The target is a SET domain-containing protein from Colletotrichum.

Target sequence: MDAIENLLAWAKTQGITINNVGPRALPGRGIGIVATSPIKKDDAVLDVPIPCLKTIATVPKPISRLFPKDTAVHALLAADIALDTSPSFKTWSAVFPTPADLSSCPLTWSAALTAHLPPTAAALLAAQSEKFEAHWSLAAAALPDLDYAAYRHAWLLVNSRTFYHVTPRTAKRSRDDHMILQPVADLLNHASRGCNVAFDTESFTIRADRDYAPGEEIHICYGRHSNDFLLVEYGFVMGAGENEWDEACLDEALLPRLGAVQRKRLEERGFLGKWMVDAEMVCYRTQVALRSLVLPARRWARFVDGFEDGEAEQAEVDEILREVLVAYDEEISRKVELISKLSEGEDFQREMLVMRWGQIQELVRTTIQKLKTR

Starting binder: MSLKEVIKEYIEEGNFEDFSEEEEELLKKHFSKFKDLEEIIDFAYRQFGKEPKDVSIKQVVNYLRLLK

A model of the two together, with the target as the first chain:
């Protein structure tokens, strides 16, 4: 019997309800959940009883008591699943991504390869790496025989497959400390919009967000994340036009245009950095930053305070932005060429880097075209 | 007037007081993109780094005009 069939048989014995859906291997996408029968909007397609979850409360006491009292749930769940040899968990974990599958995650990449990440992705990875190394330090001290690669693999599984669950007992924990693992539902892949995920005292319930025909994949939304975030935290990027939340950060392109006076002015008012464009708009923060190059301080302040509509200088702002973006487009082309010549990493890792830069470049080019037709 | 006050008024009354016809159309167009209060809070933080109560509706209207 294959791992999916074993999981489904086990899930039924655990009281997990699976209605009109089932796991299926999806070429190039691992395992997903597809409709096996017609589904109507609001139908409950999965129900996972609370006793089926791995939570802070289910971490074995021989494990959890080896860690400091305030250890993050992420670190504890990673230790739990790295060490769990129970038959039930073997059935569940048989459908988990392998270490080879998770080599798409930049945390596993060489420094030579990660040096080429877009700046937003690089900053996200730096933060993730710091968090992981802190958790590993605790785990290595608590569990001297624990293998680093095994712990990192488990840690990435927790990072990419958990759901948010809060109870009266856990409500005081920080916002990021409510992770749980749940079987079957953890096979749902990401889309920008997807099925409703809800819980009560008895179970998690996944409800269809729309009607589905048999054979269609059903999704949940992991969050409103750019492809930089999805790459770093989940090890994938969505394809062209599939991520309505995607955006490109212009900080490295725009910062060199700003002198110390402009940077100080922007910082004092809260507009330094995080200058974004997406498929539809140039963000307000970018509009403010560009105006610092065109307007005297008093007029700039009046714009920021809402006393000016900005129409008088908009054509000049747009021309400067177009020049910045044209230069950035050329720089991205050079970055992609350099990445294409790398020998480090696996082919698919380099291809993900090229793809991500290409998506950023497309957002830049789309913005350039919009500015030409204004 | 703040973005929080305008959103509250819109939810309760379905219109925008003290705005021109053009401004009202802009506000209605863009507020229809927001599915719930959480999205409006996210908009305020991403664009202005502030809670809706601290965002001037003048800044919002001026920004929306620039998107035309």
């Amino acid at each position: 019997m294959d791992a999916i069939e074993n999981l489904l048989a086990w899930a039924k014995t655990q009281g997990i309800t699976i209605n009109n859906v089932g796991p299926r291997a999806l070429p190039g996408r691992g395992i997903g959940i597809v409709a096996t029968s017609p589904i109507k909007k609001d139908d409950a397609v999965l129900d996972v009883p609370i006793p089926c979850l791995k939570t802070i409360a289910t971490v074995p006491k021989p494990i959890s008591r080896l860690f400091p009292k305030d250890t993050a749930v992420h670190a504890l769940l990673a230790a739990d699943i790295a060490l769990d040899t129970s038959p039930s968990f073997k059935t569940w974990s048989a459908v988990f991504p392998t270490p080879a599958d998770l080599s798409s995650c930049p945390l596993t990449w060489s420094a030579a390869l990660t040096a080429h990440l877009p700046p937003t992705a690089a900053a996200l990875l730096a933060a993730q790496s710091e968090k992981f190394e802190a958790h590993w330090s605790l785990a290595a001290a608590a569990l001297p025989d624990l293998d680093y690669a095994a712990y990192r693999h488990a840690w990435l599984l927790v990072n990419s497959r958990t759901f948010y669950h809060v109870t009266p007992r856990t409500a005081k924990r920080s916002r990021d400390d409510h992770m749980i693992l749940q079987p079957v539902a953890d096979l749902l892949n990401h889309a920008s919009r997807g099925c409703n995920v809800a819980f009560d005292t008895e179970s998690f319930t996944i409800r269809a967000d729309r009607d589905y025909a048999p054979g269609e994949e059903i999704h949940i939304c992991y969050g409103r994340h750019s492809n930089d975030f999805l790459l770093v935290e989940y090890g994938f990027v969505m394809g062209a036009g599939e991520n309505e939340w995607d955006e490109a950060c212009l900080d490295e392109a725009l910062l060199p245009r700003l002198g110390a006076v402009q940077r100080k002015r922007l910082e004092e008012r809260g507009f330094l950095g995080k200058w974004m464009v997406d498929a539809e708009m140039v963000c307000y923060r970018t509009q403010v930053a560009l105006r610092s190059l065109v307007l005297p301080a008093r007029r700039w302040a009046r714009f920021v305070d809402g006393f000016e509509d900005g129409e008088a200088e908009q054509a000049e702002v747009d021309e400067i932005l177009r020049e910045v973006l044209v230069a950035y487009d050329e720089e991205i082309s050079r970055k992609v060429e350099l990445i294409s010549k790398l020998s480090e990493g696996e082919d698919f890792q380099r291809e993900m880097l090229v793809m991500r830069w290409g998506q950023i470049q497309e957002l830049v080019r789309t913005t350039i075209q919009k500015l030409k037709t204004r | 007037m703040s973005l929080k006050e305008v959103i509250k008024e819109y939810i309760e009354e379905g219109n925008f007081e003290d705005f021109s016809e053009e401004e009202e159309e802009l506000l209605k167009k863009h507020f229809s993109k927001f599915k719930d209060l959480e999205e409006i809070i996210d908009f305020a933080y991403r664009q202005f780094g502030k809670e809706p109560k601290d965002v001037s509706i003048k800044q919002v209207v001026n920004y929306l005009r620039l998107l035309k």

Every structure here was computed, and every verdict on binding comes from a prediction about the interface rather than a measurement.

We begin with L66N. In the starting binder, our first template, L66 sat in helix 4 against the target's Q287, F303 and Q314, its backbone hydrogen-bonded to R374. The short version: likely much worse binding. The mutant could not be placed reliably on the target. Presumably a small polar amide was a poor substitute for leucine beside the ring of F303.

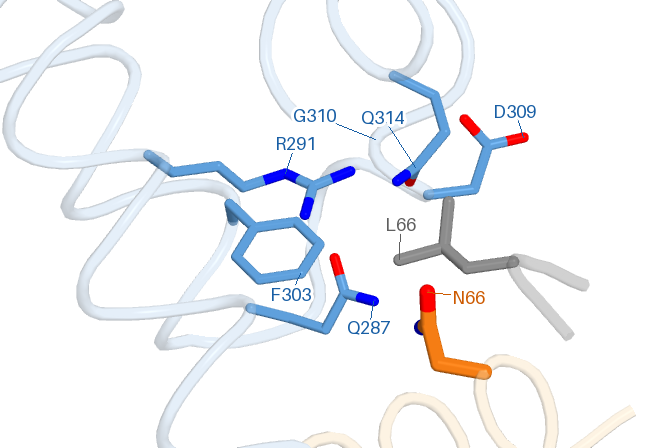
L66N near the target's Q287, F303 and Q314, with the old side chain gray, the new one orange and target residues blue. The close-ups each come from a single predicted structure, whose polar contacts are dashed; some don't hold up in repeat predictions, and the text doesn't count them.

One turn back along that helix came N62Q. The asparagine had hydrogen-bonded to the backbone of the target's E308 and rested against D309. Now, with this edit, predicted binding got better, and the mutant became the template. Glutamine kept the E308 bond, lay against F303, and added hydrogen bonds to Y284 and the F303 backbone. One extra methylene probably brought more partners within the amide's reach. Elsewhere, the binder's R46 gained a bond to the backbone of the target's W245.

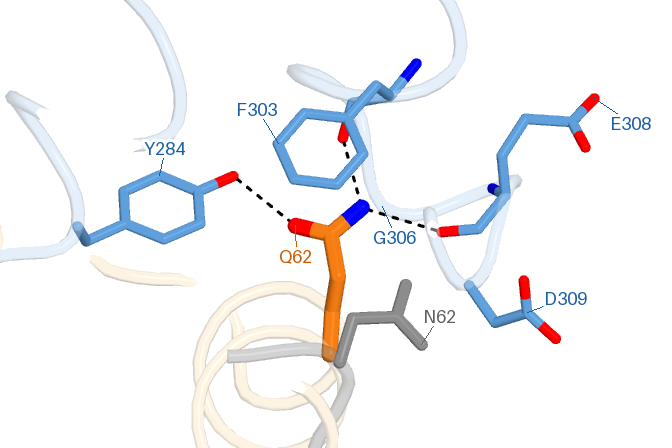
N62Q with the target's Y284, F303, E308 and D309.

Next was Q62L, replacing that glutamine and its links to the target's Y284, F303 and E308. So edited, the binder was expected to bind far less readily, and Q62 stayed. Leucine touched the target's G306 and D309 instead. Its side chain cannot form hydrogen bonds, and losing all three likely explains the drop.

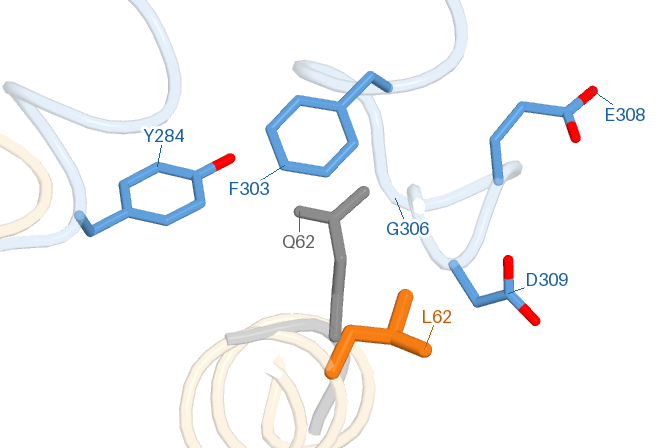
Q62L amid the target's Y284, F303, G306, E308 and D309.

Y63R changed the neighboring position, where tyrosine lay against the target's C283 and Y284 and hydrogen-bonded to the V282 backbone. This mutant was predicted to bind much less strongly than the template. No dependable bound arrangement emerged. A flexible, charged chain probably could not reproduce the fit of a flat ring.

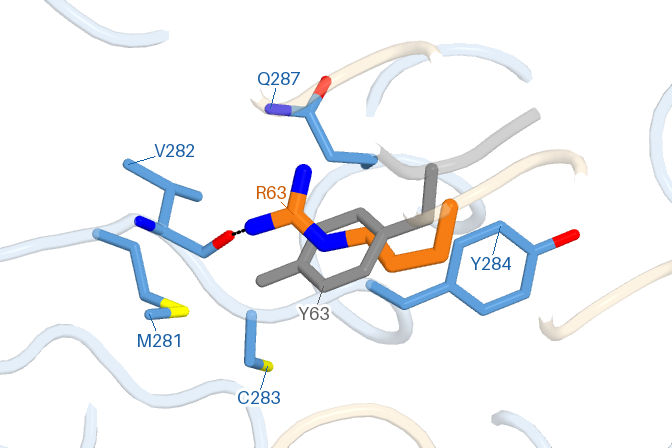
Y63R beside the target's V282, C283 and Y284.

G49D took us to the loop after helix 3, where glycine only grazed the target's R285. The edit made modelled binding stronger and was carried forward alongside N62Q. Aspartate nestled against the target's K274 and R285, forming a salt bridge with K274. A short acidic side chain plausibly suited this basic patch, though charge may not have been the whole story.

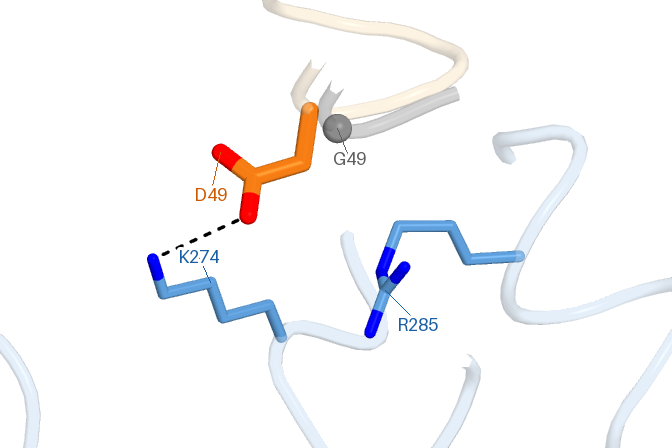
G49D with the target's K274 and R285.

With Q62F we returned to the glutamine that bonded to the target's Y284 and the backbone of F303 and E308. In short, binding was likely far worse, and the template stood. There was no trustworthy pose to inspect. Like leucine, phenylalanine offers no polar group, suggesting that this site needed hydrogen bonds more than hydrophobic bulk.

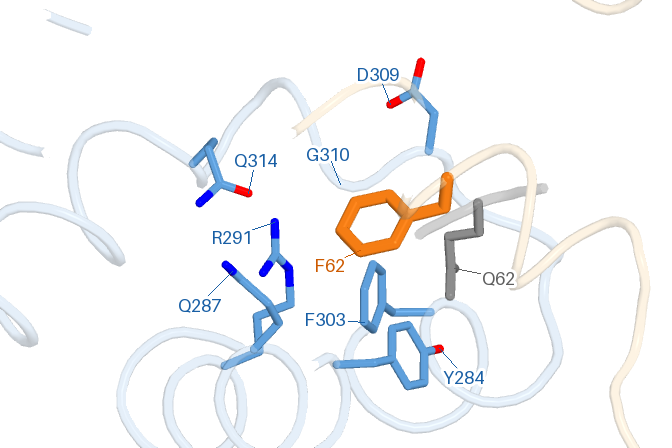
Q62F near the target's Y284, F303 and D309.

D49E lengthened the acid that touched the target's R285 and paired with K274. When it came to this edit, predicted binding got much worse, so aspartate was kept. Yet glutamate made the same contacts, salt bridge included, while the binder's Q47 merely changed how it bonded to the target's Y284 backbone. The contacts do not explain so large a loss. Perhaps the loop accommodated only the shorter acid.

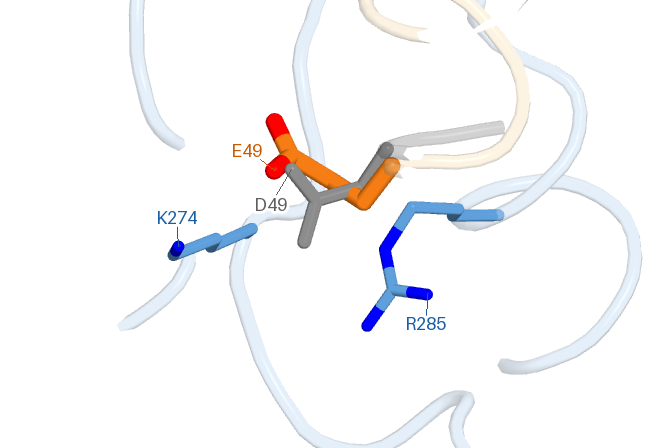
D49E alongside the target's K274 and R285.

E38K reversed a charge in helix 3, at a residue whose backbone hydrogen-bonded to the target's R224. The binder was now expected to bind less readily, and the edit was dropped. Lysine hardly met R224, and the backbone bond was gone. Giving up a negative charge near that arginine may have loosened this edge of the interface.

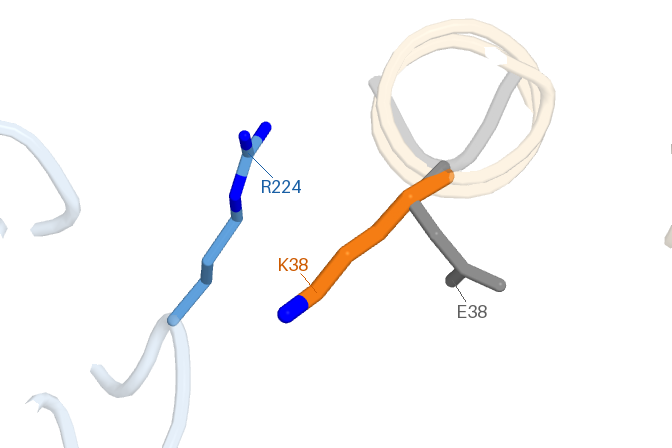
E38K and the target's R224.

E38Q put a neutral amide at the same position, again replacing the glutamate whose backbone bonded to the target's R224. The mutant was computed to bind less strongly than the template, which kept E38. Glutamine also just brushed R224, and the binder's R46 lost hold of the target's W245. Since both replacements fell short, the acid itself probably mattered, although it had made no direct salt bridge.

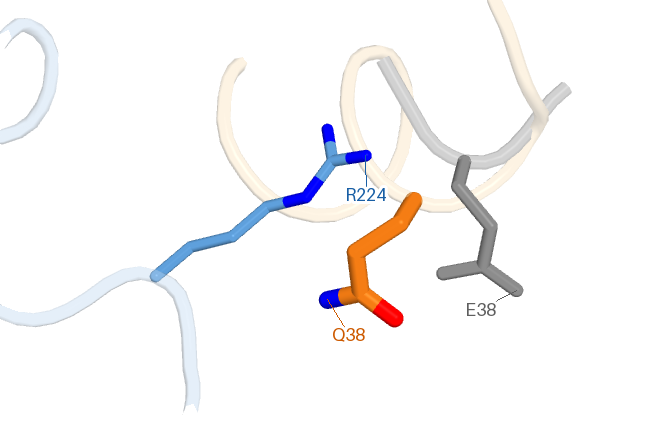
E38Q next to the target's R224.

Farther along helix 3 was Q47M. Glutamine lay against the target's C283, with main-chain hydrogen bonds to the backbone of Y284 and R285. The edit made predicted binding weaker and was not retained. Methionine kept C283 and the Y284 bond and reached the target's M281, but the R285 bond disappeared. The added packing may have pulled the backbone out of its preferred position.

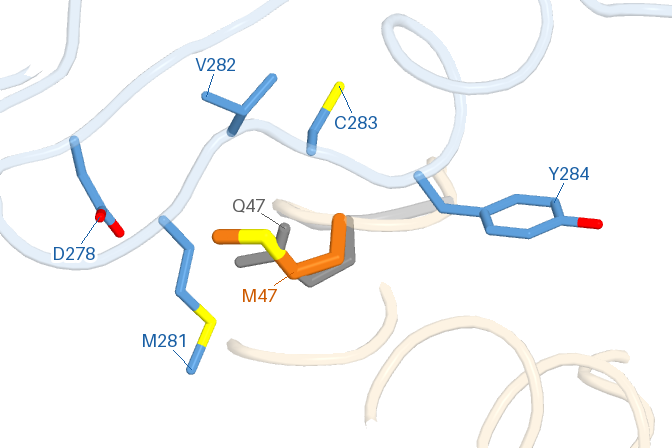
Q47M with the target's M281, C283 and Y284.

D36Y concerned the loop before helix 3, where aspartate formed a salt bridge with the target's R224. The short version here: likely worse binding, so D36 remained. Tyrosine found no lasting contact with the target. The binder's D42 paired with R224 instead, but apparently did not make up for the lost bridge.

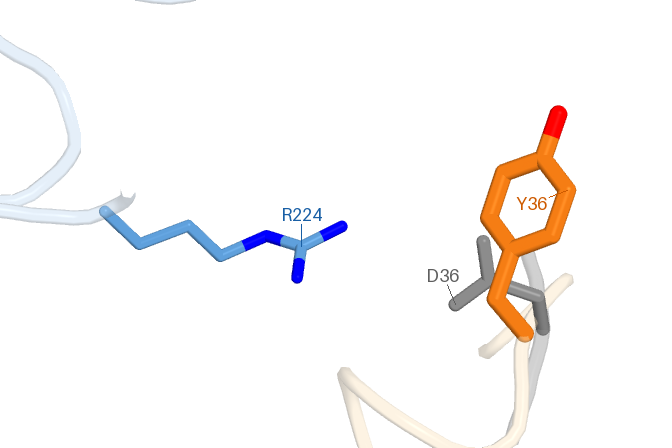
D36Y in the vicinity of the target's R224.

Y63V exchanged the ring that met the target's V282, C283 and Y284 for a small branched side chain. Now, as for modelled binding, it got far worse, and tyrosine stayed. Valine touched only Y284, and the binder's R46 let go of the target's W245. Avoiding arginine's charge was therefore not enough; the site seemed to need tyrosine's size and perhaps its hydroxyl.

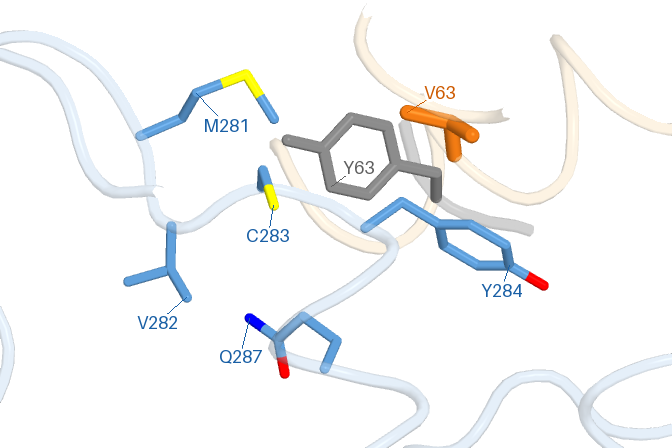
Y63V by the target's V282, C283 and Y284.

D42P altered helix 3 where aspartate rested against the target's R224. With this edit the binder was expected to bind more readily, and the mutant became the template. Proline lay against both R224 and W245, while the binder's R46 moved its packing from W245 to the target's E247, M276 and D278. Proline usually strains a helix, but here its compact ring may have suited the tryptophan and let R46 settle among acidic partners.

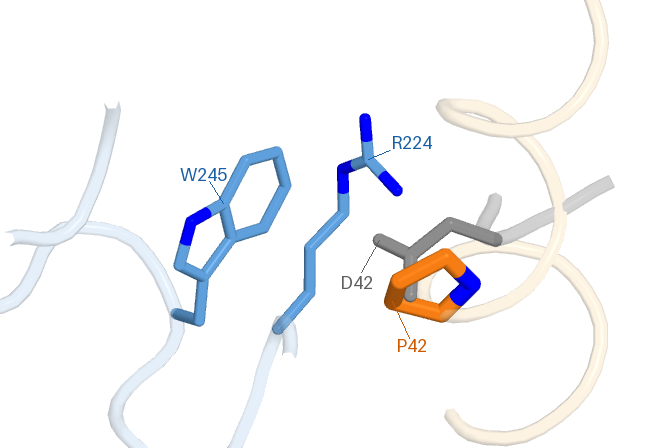
D42P with the target's R224 and W245.

Y63K replaced a tyrosine that by now touched the target's Q287 as well as C283 and Y284, still bonding to the V282 backbone. The mutant was predicted to bind far less strongly than the template and was set aside. As with arginine, its placement on the target was uncertain. All three substitutions pointed to a need for the broad aromatic ring.

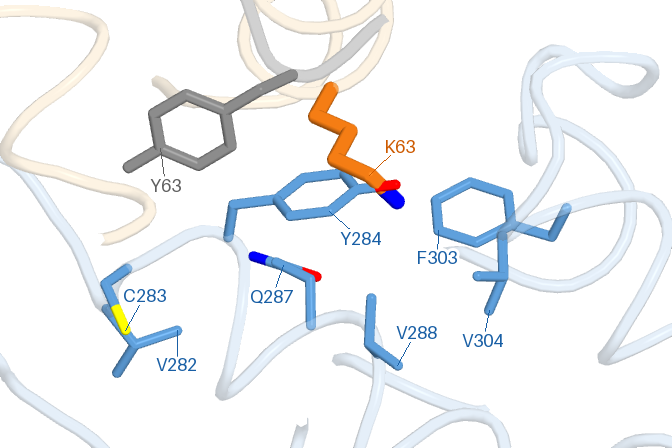
Y63K, laid onto the template's pose, near the target's V282, C283, Y284 and Q287.

The best design overall was thus D42P/G49D/N62Q, with a confidently modelled interface and far better predicted binding than the starting binder.

Final binder: MSLKEVIKEYIEEGNFEDFSEEEEELLKKHFSKFKDLEEIIPFAYRQFDKEPKDVSIKQVVQYLRLLK

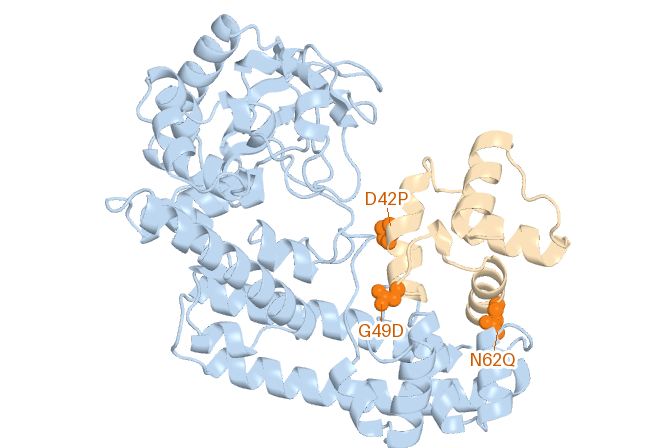
The final complex, target pale blue and binder pale orange, with side chains that differ from the start as orange spheres.

So what does this target want? The predictions favor a helix 4 anchored around the target's Y284 and F303. That means glutamine at binder position 62 for its hydrogen bonds, tyrosine at 63 along target residues 282 to 284, and leucine at 66 against F303. Around helix 3, they favor acids at 36 and 38 near the target's R224, proline at 42 against W245, glutamine at 47 by C283, and aspartate at 49 facing K274. The binder's R46, never itself edited, ended up salt-bridged to the target's E247 and D278.

The predictions argue most strongly against hydrophobic side chains at 62, basic or small ones at 63, asparagine at 66 and glutamate at 49. Removing the acids at 36 or 38, or putting methionine at 47, cost less. And length counted along with chemistry: one more methylene improved predicted binding at 62 and sharply reduced it at 49.